Target, a TrmH family RNA methyltransferase from Sutterellaceae: MSRTIIESDANPRMKRWRKLAKEARAVKREGATLIEGIHLAESALENPKIAVDAVLLSEKTATDEALDLAEALMREKNARVYVLADRLYDELAPVEHGVGIMCEMPVPKTDALDFGSADVLYLDGIQDAGNAGTLIRTAVAAGFRTIAASPGTAQLWAPKVLRAGMGAHFGARIFEGVTPEAFRGAFKGQILAADARGGENLFTAPMATDGPVAWIMGAEGPGVSDAALAVADARRLIPIEAACESLNVGAAAAVCLFETRRRRMI

Starting nanobody: QWQLVESGGGLVQAGGSLRLSCTASGFNSDDIIWGWYRQTAGNEREWVAFITPDDGTIYADSVKGRFTISRDNAKNTVYLQMNSLKPEDTAVYYCAALNLDEFSMSWGQGTPVTVSS

Predicted complex (target, then binder):
Amino acid sequence: MSRTIIESDANPRMKRWRKLAKEARAVKREGATLIEGIHLAESALENPKIAVDAVLLSEKTATDEALDLAEALMREKNARVYVLADRLYDELAPVEHGVGIMCEMPVPKTDALDFGSADVLYLDGIQDAGNAGTLIRTAVAAGFRTIAASPGTAQLWAPKVLRAGMGAHFGARIFEGVTPEAFRGAFKGQILAADARGGENLFTAPMATDGPVAWIMGAEGPGVSDAALAVADARRLIPIEAACESLNVGAAAAVCLFETRRRRMI
Amino acid sequence: QWQLVESGGGLVQAGGSLRLSCTASGFNSDDIIWGWYRQTAGNEREWVAFITPDDGTIYADSVKGRFTISRDNAKNTVYLQMNSLKPEDTAVYYCAALNLDEFSMSWGQGTPVTVSS
């Protein structure tokens, strides 16, 4: 296995990777990102549509499983293998107790804004990386494999979002920088906003069954923006006890998407 | 693929109780969103309750205070404790699960519950 050893903070590759790990703007500017750990690396290996440009190994802490996977990625994806001094690797890693493998991959390019007949999850101002990743994970699990995100939403291909997504990104089409107005113009179905402040009961209100459905999910604090509400066909609320409980945004999405799938089964 | 099997249904008099169980086979995951739905003859399935991986629970207004959803991850099982049953609760009860690790959703075959007046 051909390996390049990286031991210096001044190495140009190390400087670039540091920015990718820490700066969402660098991910967008470079069109590249980092994924961490065995699960994501295996998911990338197994997906023929996902390219991998580099494998980054921790010199002394990379496990035998990580080393085997690096060889597979070099063979199957033509990835270049780099071995980093542990202190340099640890600067890039999103967690302290990783298994000593990361990969650099190009961000998949998005096509023109065309959703076809797909159901869509629209992320409105979701800035928390954990929530963004959880929402993508939930959407893909529920069969909503097309994700659109407002300009105010976190960089969905950022390493922290990818980690929270647990491989779901690779099963989805992801459109970023989509304003509510552009979304309305491109989406040819019913748009529903999940809005705890108002709207009809999710479980009793009608929902389209003969065309695609989109759900707008807002941030936990501010909720769905006024701009996104203005393009929604209807608002829906989940009827919970207001005095004692609220749902995190991931759970709210799961309930909405679960109900959408239920109505189409019978 | 993985499967869900409900049990615990049957005939009970109004005011009585039943406990439904639903067990998943073919996988082992703590990251499942469980749901219960029910269906009366000639009608669409309606939602009853959900439980999330962090133990958040949500109930339909018609069952709040009477039904309790819970889970046991070691057994890959979700439960629905149904108390103070009414004739209107008569339905086939279906469990559903959204598996966040395998990115899939499944339904059970249903277990009938009859509440006599």

All structures and effects on binding are computed rather than measured.

## Variant 1: Leu98→His

Binder Leu98, in CDR3, rests against target Ala141, Ala142 and Phe258. The predicted interface for Leu98→His is far worse than that of the parent sequence (the best design so far), and the edit is dropped. No reliable pose emerges, so new contacts are unknown. A polar ring probably suits this nonpolar patch poorly.

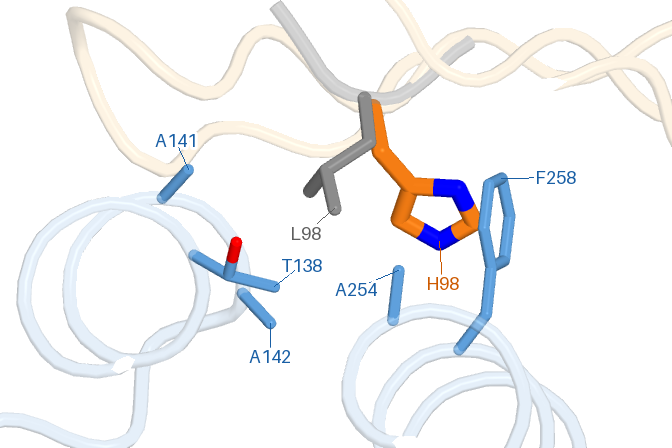
Leu98→His overlaid on the earlier pose, with the old side chain gray, the new one orange and target residues, including Ala141, Ala142 and Phe258, blue. These views use one predicted model apiece and draw its polar contacts as dashes; the text follows the consensus of the predictions, so the two can differ.

## Variant 2: Asp31→Ser + Met105→Phe

Asp31 in CDR1 forms a salt bridge with target Arg137, while Met105 in CDR3 touches target Phe258 and Arg261. Relative to the parent sequence, the pair greatly weakens the modelled association and is discarded. The binder cannot be placed with confidence. Losing the charge pair or adding a rigid ring could be responsible.

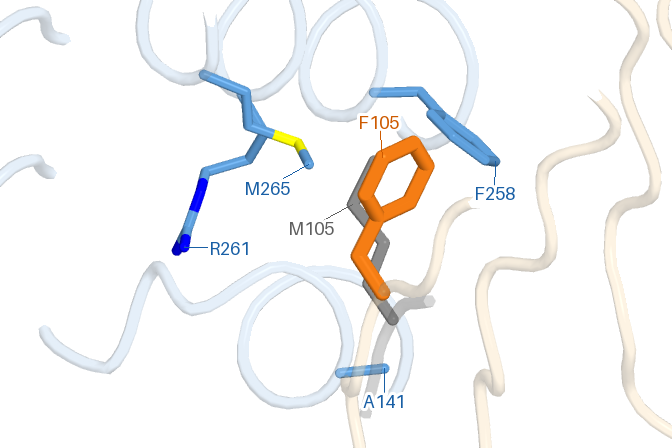
Met105→Phe overlaid on the earlier pose, near target Phe258, Arg261 and Met265.

## Variant 3: Leu98→Ile

This edit replaces the leucine facing target Ala141, Ala142 and Phe258 with its isomer. Given Leu98→Ile, the nanobody is expected to bind worse, so leucine stays. Ile98 loses target Ala142, and binder Phe103 trades target Ala141 for Gly167. Branching closer to the backbone probably fits less well, suggesting that shape matters alongside hydrophobicity.

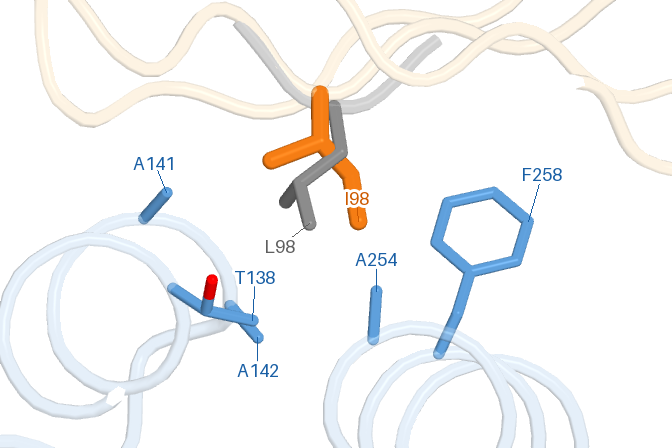
Leu98→Ile beside target Ala141, Ala142 and Phe258.

## Variant 4: Gly56→Gln

Gly56 in CDR2 has no stable contact with the target. The computed interface for Gly56→Gln is better than that of the parent sequence, and the edit is carried forward. Gln56 hydrogen-bonds to the backbone of target Ser246 and lies against Leu247, while binder Phe103 gains target Gly167. The long polar side chain likely helps by reaching a loop that glycine cannot.

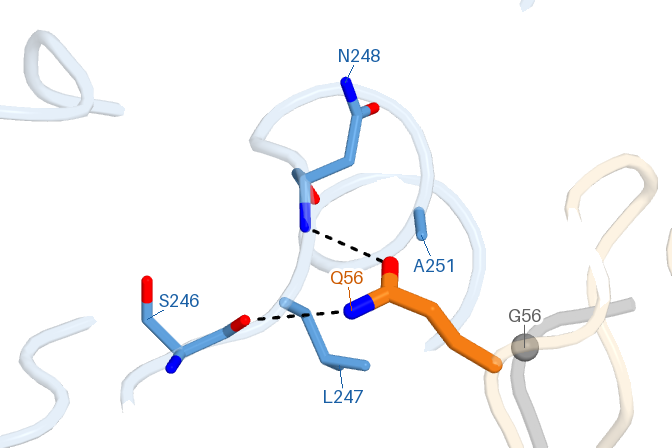
Gly56→Gln beside target Ser246, Leu247 and Asn248.

## Variant 5: Ser104→Glu + Met105→Phe

In CDR3, Ser104 only grazes target Ala141, and Met105 contacts target Phe258 and Arg261. The pair weakens the predicted association relative to the parent sequence and is not kept. Both new residues retain the old partners, so the contacts do not explain the decline.

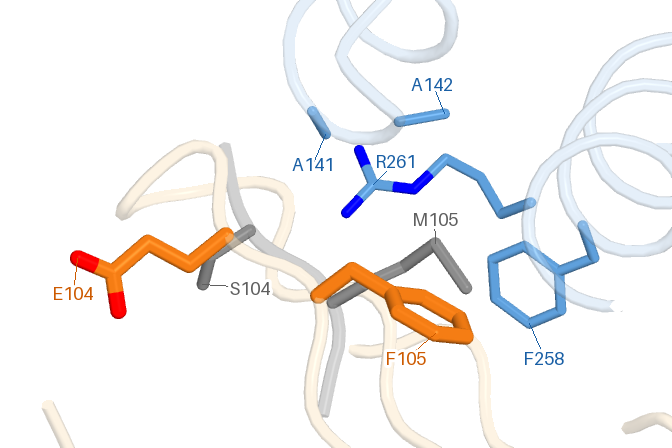
Ser104→Glu + Met105→Phe near target Ala141, Phe258 and Arg261.

## Variant 6: Ala96→Leu + Ser104→Leu

Ala96 in CDR3 sits against target Phe258, and binder Ser104 brushes target Ala141. With both leucines, the nanobody is predicted to bind far worse, and neither is retained. Leu96 still meets Phe258, but Leu104 has no lasting contact. Binder Lys64 gains a hydrogen bond to the backbone of target Pro239, whereas Leu98 loses target Ala142 and Leu100 loses its backbone hydrogen bond to target Arg137. Added bulk at either position may displace CDR3.

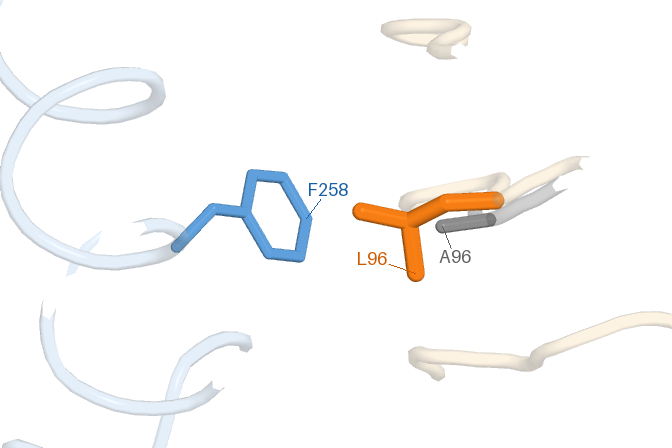
Ala96→Leu beside target Phe258.

## Variant 7: Thr52→Ser

Thr52 in CDR2 leans on target Ala251. The modelled interface for Thr52→Ser improves on that of the parent sequence, and the edit joins Gln56. Ser52 scarcely reaches Ala251, so no added contact accounts for the gain. Removing a methyl group may let neighbouring residues settle more comfortably.

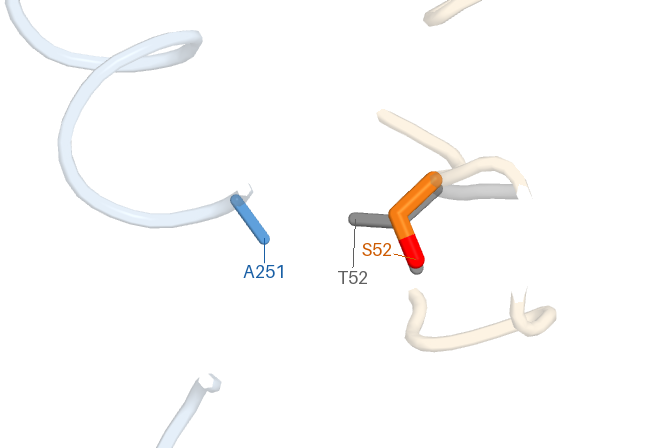
Thr52→Ser beside target Ala251.

## Variant 8: Ser104→Glu + Met105→Phe

This pair returns with Ser52 in place, again replacing the serine near target Ala141 and the methionine on target Phe258 and Arg261. Relative to the parent sequence, it sharply weakens the computed association and is rejected. The partners are again unchanged. Poor accommodation of the charge or the stiffer ring is possible, but neither is isolated.

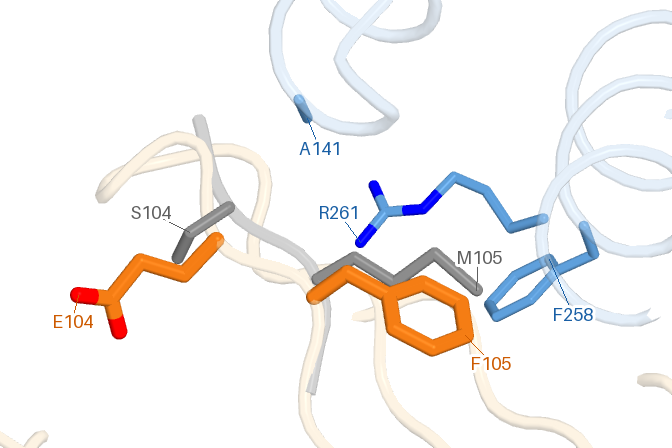
Ser104→Glu + Met105→Phe with target Ala141, Phe258 and Arg261.

## Variant 9: Leu100→Tyr

Leu100 in CDR3 touches target Arg137 and Thr138 and makes a backbone hydrogen bond to Arg137. Given Leu100→Tyr, the nanobody is expected to bind much worse, so leucine remains. Tyr100 adds a hydrogen bond to target Thr138 and contact with Ala141, and binder Met105 gains target Ala142. However, Arg137 loses both the backbone hydrogen bond and its salt bridge with binder Asp101. These losses likely outweigh what the larger ring adds.

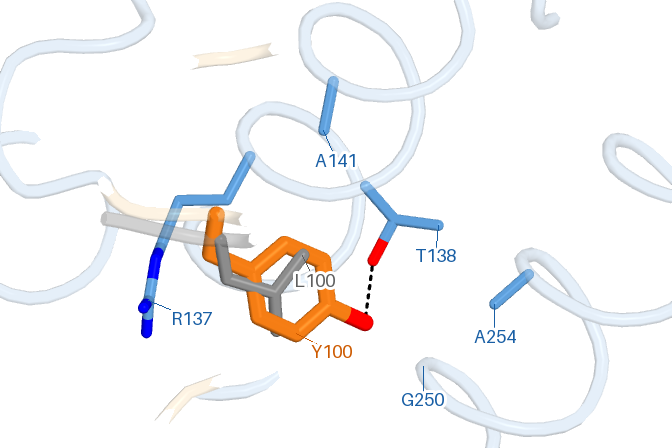
Leu100→Tyr among target Arg137, Thr138 and Ala141.

## Variant 10: Phe50→Leu + Phe103→Met

Phe50 in CDR2 spans target Phe203, Val255 and Phe258, and Phe103 in CDR3 covers target Val140, Gly167 and Ala168. The predicted interface for the pair is far poorer than that of the parent sequence, which stands. Leu50 keeps only target Val255, while Met103 touches target Arg137 and Ala168. Losing both aromatic partners of position 50 is a plausible cause, although Met103 may contribute.

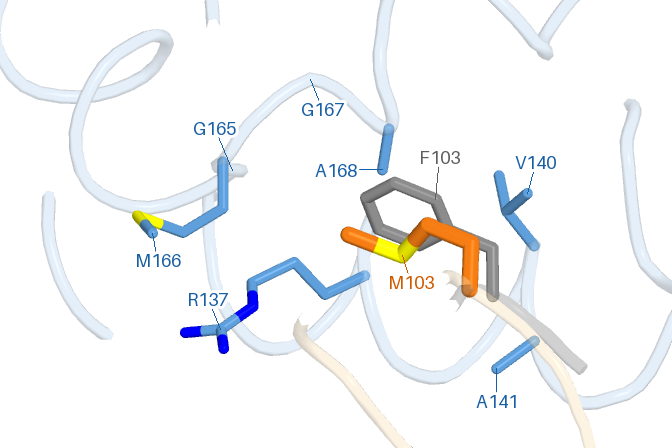
Phe103→Met near target Arg137, Val140, Gly167 and Ala168.

## Variant 11: Asp54→Glu

Asp54 in CDR2 hydrogen-bonds to target Asn248. Relative to the parent sequence, Asp54→Glu leaves the modelled association about the same and is not adopted. The longer Glu54 makes only marginal contact with Asn248, suggesting that this hydrogen bond contributes little.

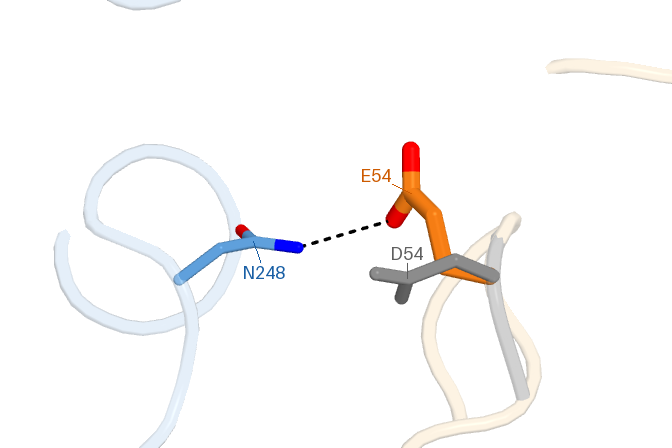
Asp54→Glu beside target Asn248.

## Variant 12: Ile58→Leu + Ser104→Glu

Ile58 in CDR2 lies against target Ile240 and Val255, and binder Ser104 skims target Ala141. With these edits, the nanobody is predicted to bind far worse, and both are dropped. Leu58 keeps Ile240 but loses Val255, while Glu104 still hardly meets Ala141. Either the lost packing or the new charge could be costly.

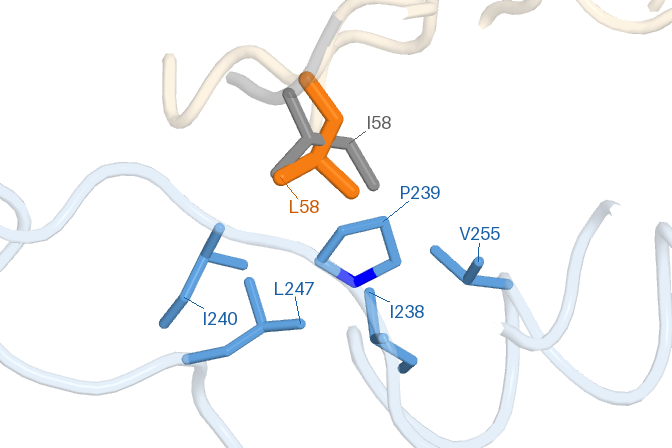
Ile58→Leu near target Ile238, Ile240 and Val255.

## Variant 13: Leu98→Lys + Ser104→Phe

Binder Leu98 now nestles among target Ala141, Ala142, Ala254 and Phe258, with binder Ser104 at the edge of Ala141. The computed interface for the pair is far worse than that of the parent sequence, which is retained. No dependable pose is found. Burying a charge at position 98 is a likely penalty, though Phe104 cannot be cleared.

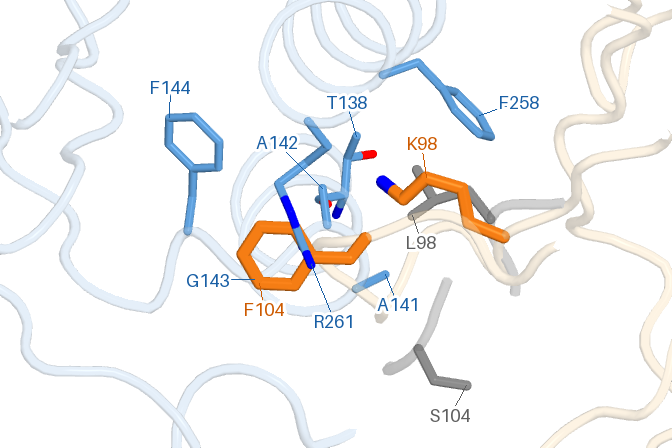
Leu98→Lys + Ser104→Phe overlaid on the earlier pose, near target Ala141, Ala142 and Phe258.

## Variant 14: Pro53→Ile + Phe103→Leu

Pro53 in CDR2 makes no persistent target contact, while binder Phe103 meets target Val140, Gly167 and Ala168. Relative to the parent sequence, the pair strengthens the predicted association, and both edits are carried forward. Ile53 also lacks a stable partner, and Leu103 exchanges target Gly167 for Arg137. Leucine may fit this patch better, or replacing proline may relax CDR2, but their effects cannot be separated.

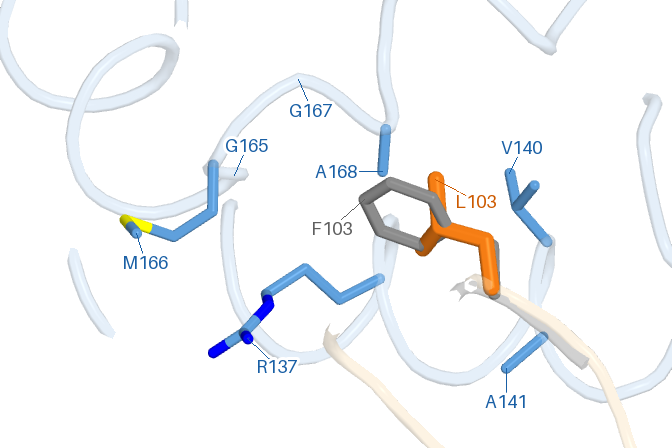
Phe103→Leu beside target Arg137, Val140 and Ala168.

## Variant 15: Asp54→Glu + Ile58→Leu

Binder Asp54 hydrogen-bonds to target Asn248, and binder Ile58 contacts target Ile240 and Val255. Given both edits, the nanobody is expected to bind about as well, and the parent sequence stays. Glu54 keeps the hydrogen bond, and Leu58 keeps both partners and adds target Ile238. Leucine thus seems tolerable here, which casts suspicion on Glu104 in variant 12, although the backgrounds differ.

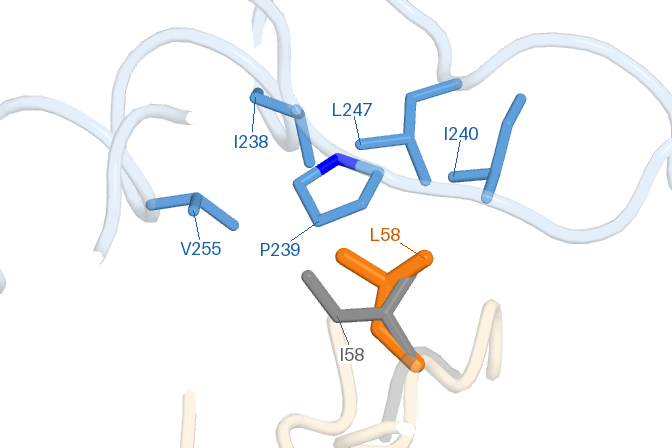
Ile58→Leu among target Ile238, Ile240 and Val255.

## Variant 16: Glu102→Leu

Glu102 in CDR3 has no consistent target partner. The modelled interface for Glu102→Leu roughly equals that of the parent sequence, and the edit is not kept. Leu102 does not engage the target either, which probably explains why removing the charge matters so little.

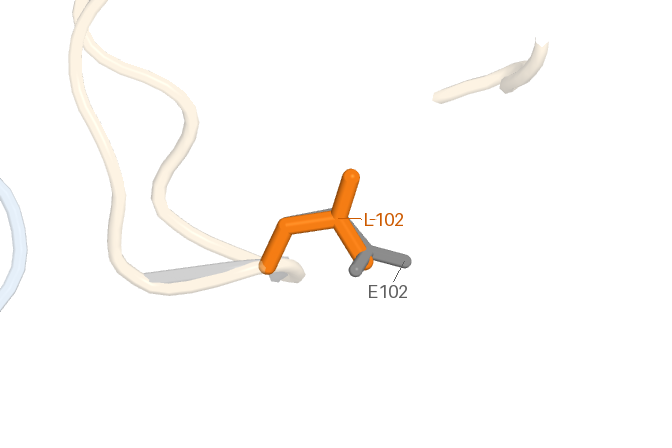
Glu102→Leu, with no target residue close enough to draw.

## What the predictions favor

The best design carries Thr52→Ser + Pro53→Ile + Gly56→Gln + Phe103→Leu. It is predicted to bind far better than the starting nanobody, with a confidently modelled interface.

Final sequence: QWQLVESGGGLVQAGGSLRLSCTASGFNSDDIIWGWYRQTAGNEREWVAFISIDDQTIYADSVKGRFTISRDNAKNTVYLQMNSLKPEDTAVYYCAALNLDELSMSWGQGTPVTVSS

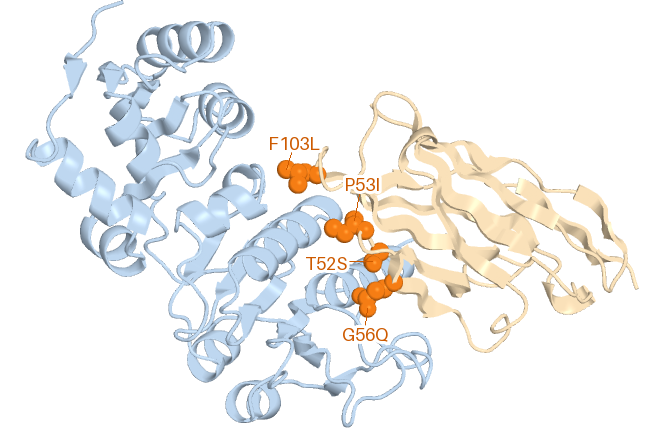
The final complex, with the target pale blue, the binder pale orange and the changed side chains as orange spheres.

The predictions favor a closely fitted nonpolar core on the target helices bearing Ala141, Ala142, Ala254, Val255 and Phe258. The binder supplies it through Ile33, Phe50, Ala96, Leu98 and Met105. Leucine at 98 has the clearest support, since even isoleucine fares worse. An aromatic ring at 50, a small residue at 96, leucine at 103 and flexible methionine at 105 are suggested only by paired edits.

Polar contacts surround this core. Target Arg137 pairs with binder Asp31 and Asp101 and takes a backbone hydrogen bond from binder Leu100. Glutamine at binder position 56 reaches the target loop from Ser246 to Asn248, with serine favored at 52 and a branched aliphatic residue fitting at 58. Framework residues Tyr37, Glu44, Arg45 and Trp107 engage target Arg262, and binder Trp47 covers target Phe203, though none is tested.

The predictions disfavor polar or charged residues at 98, tyrosine at 100, and new contacts gained at the expense of the bonds to target Arg137. Every variant that replaces binder Ser104 or Met105 also fares worse, always with a second edit present. Glutamate at 54 and leucine at 102 appear tolerated but bring no predicted gain.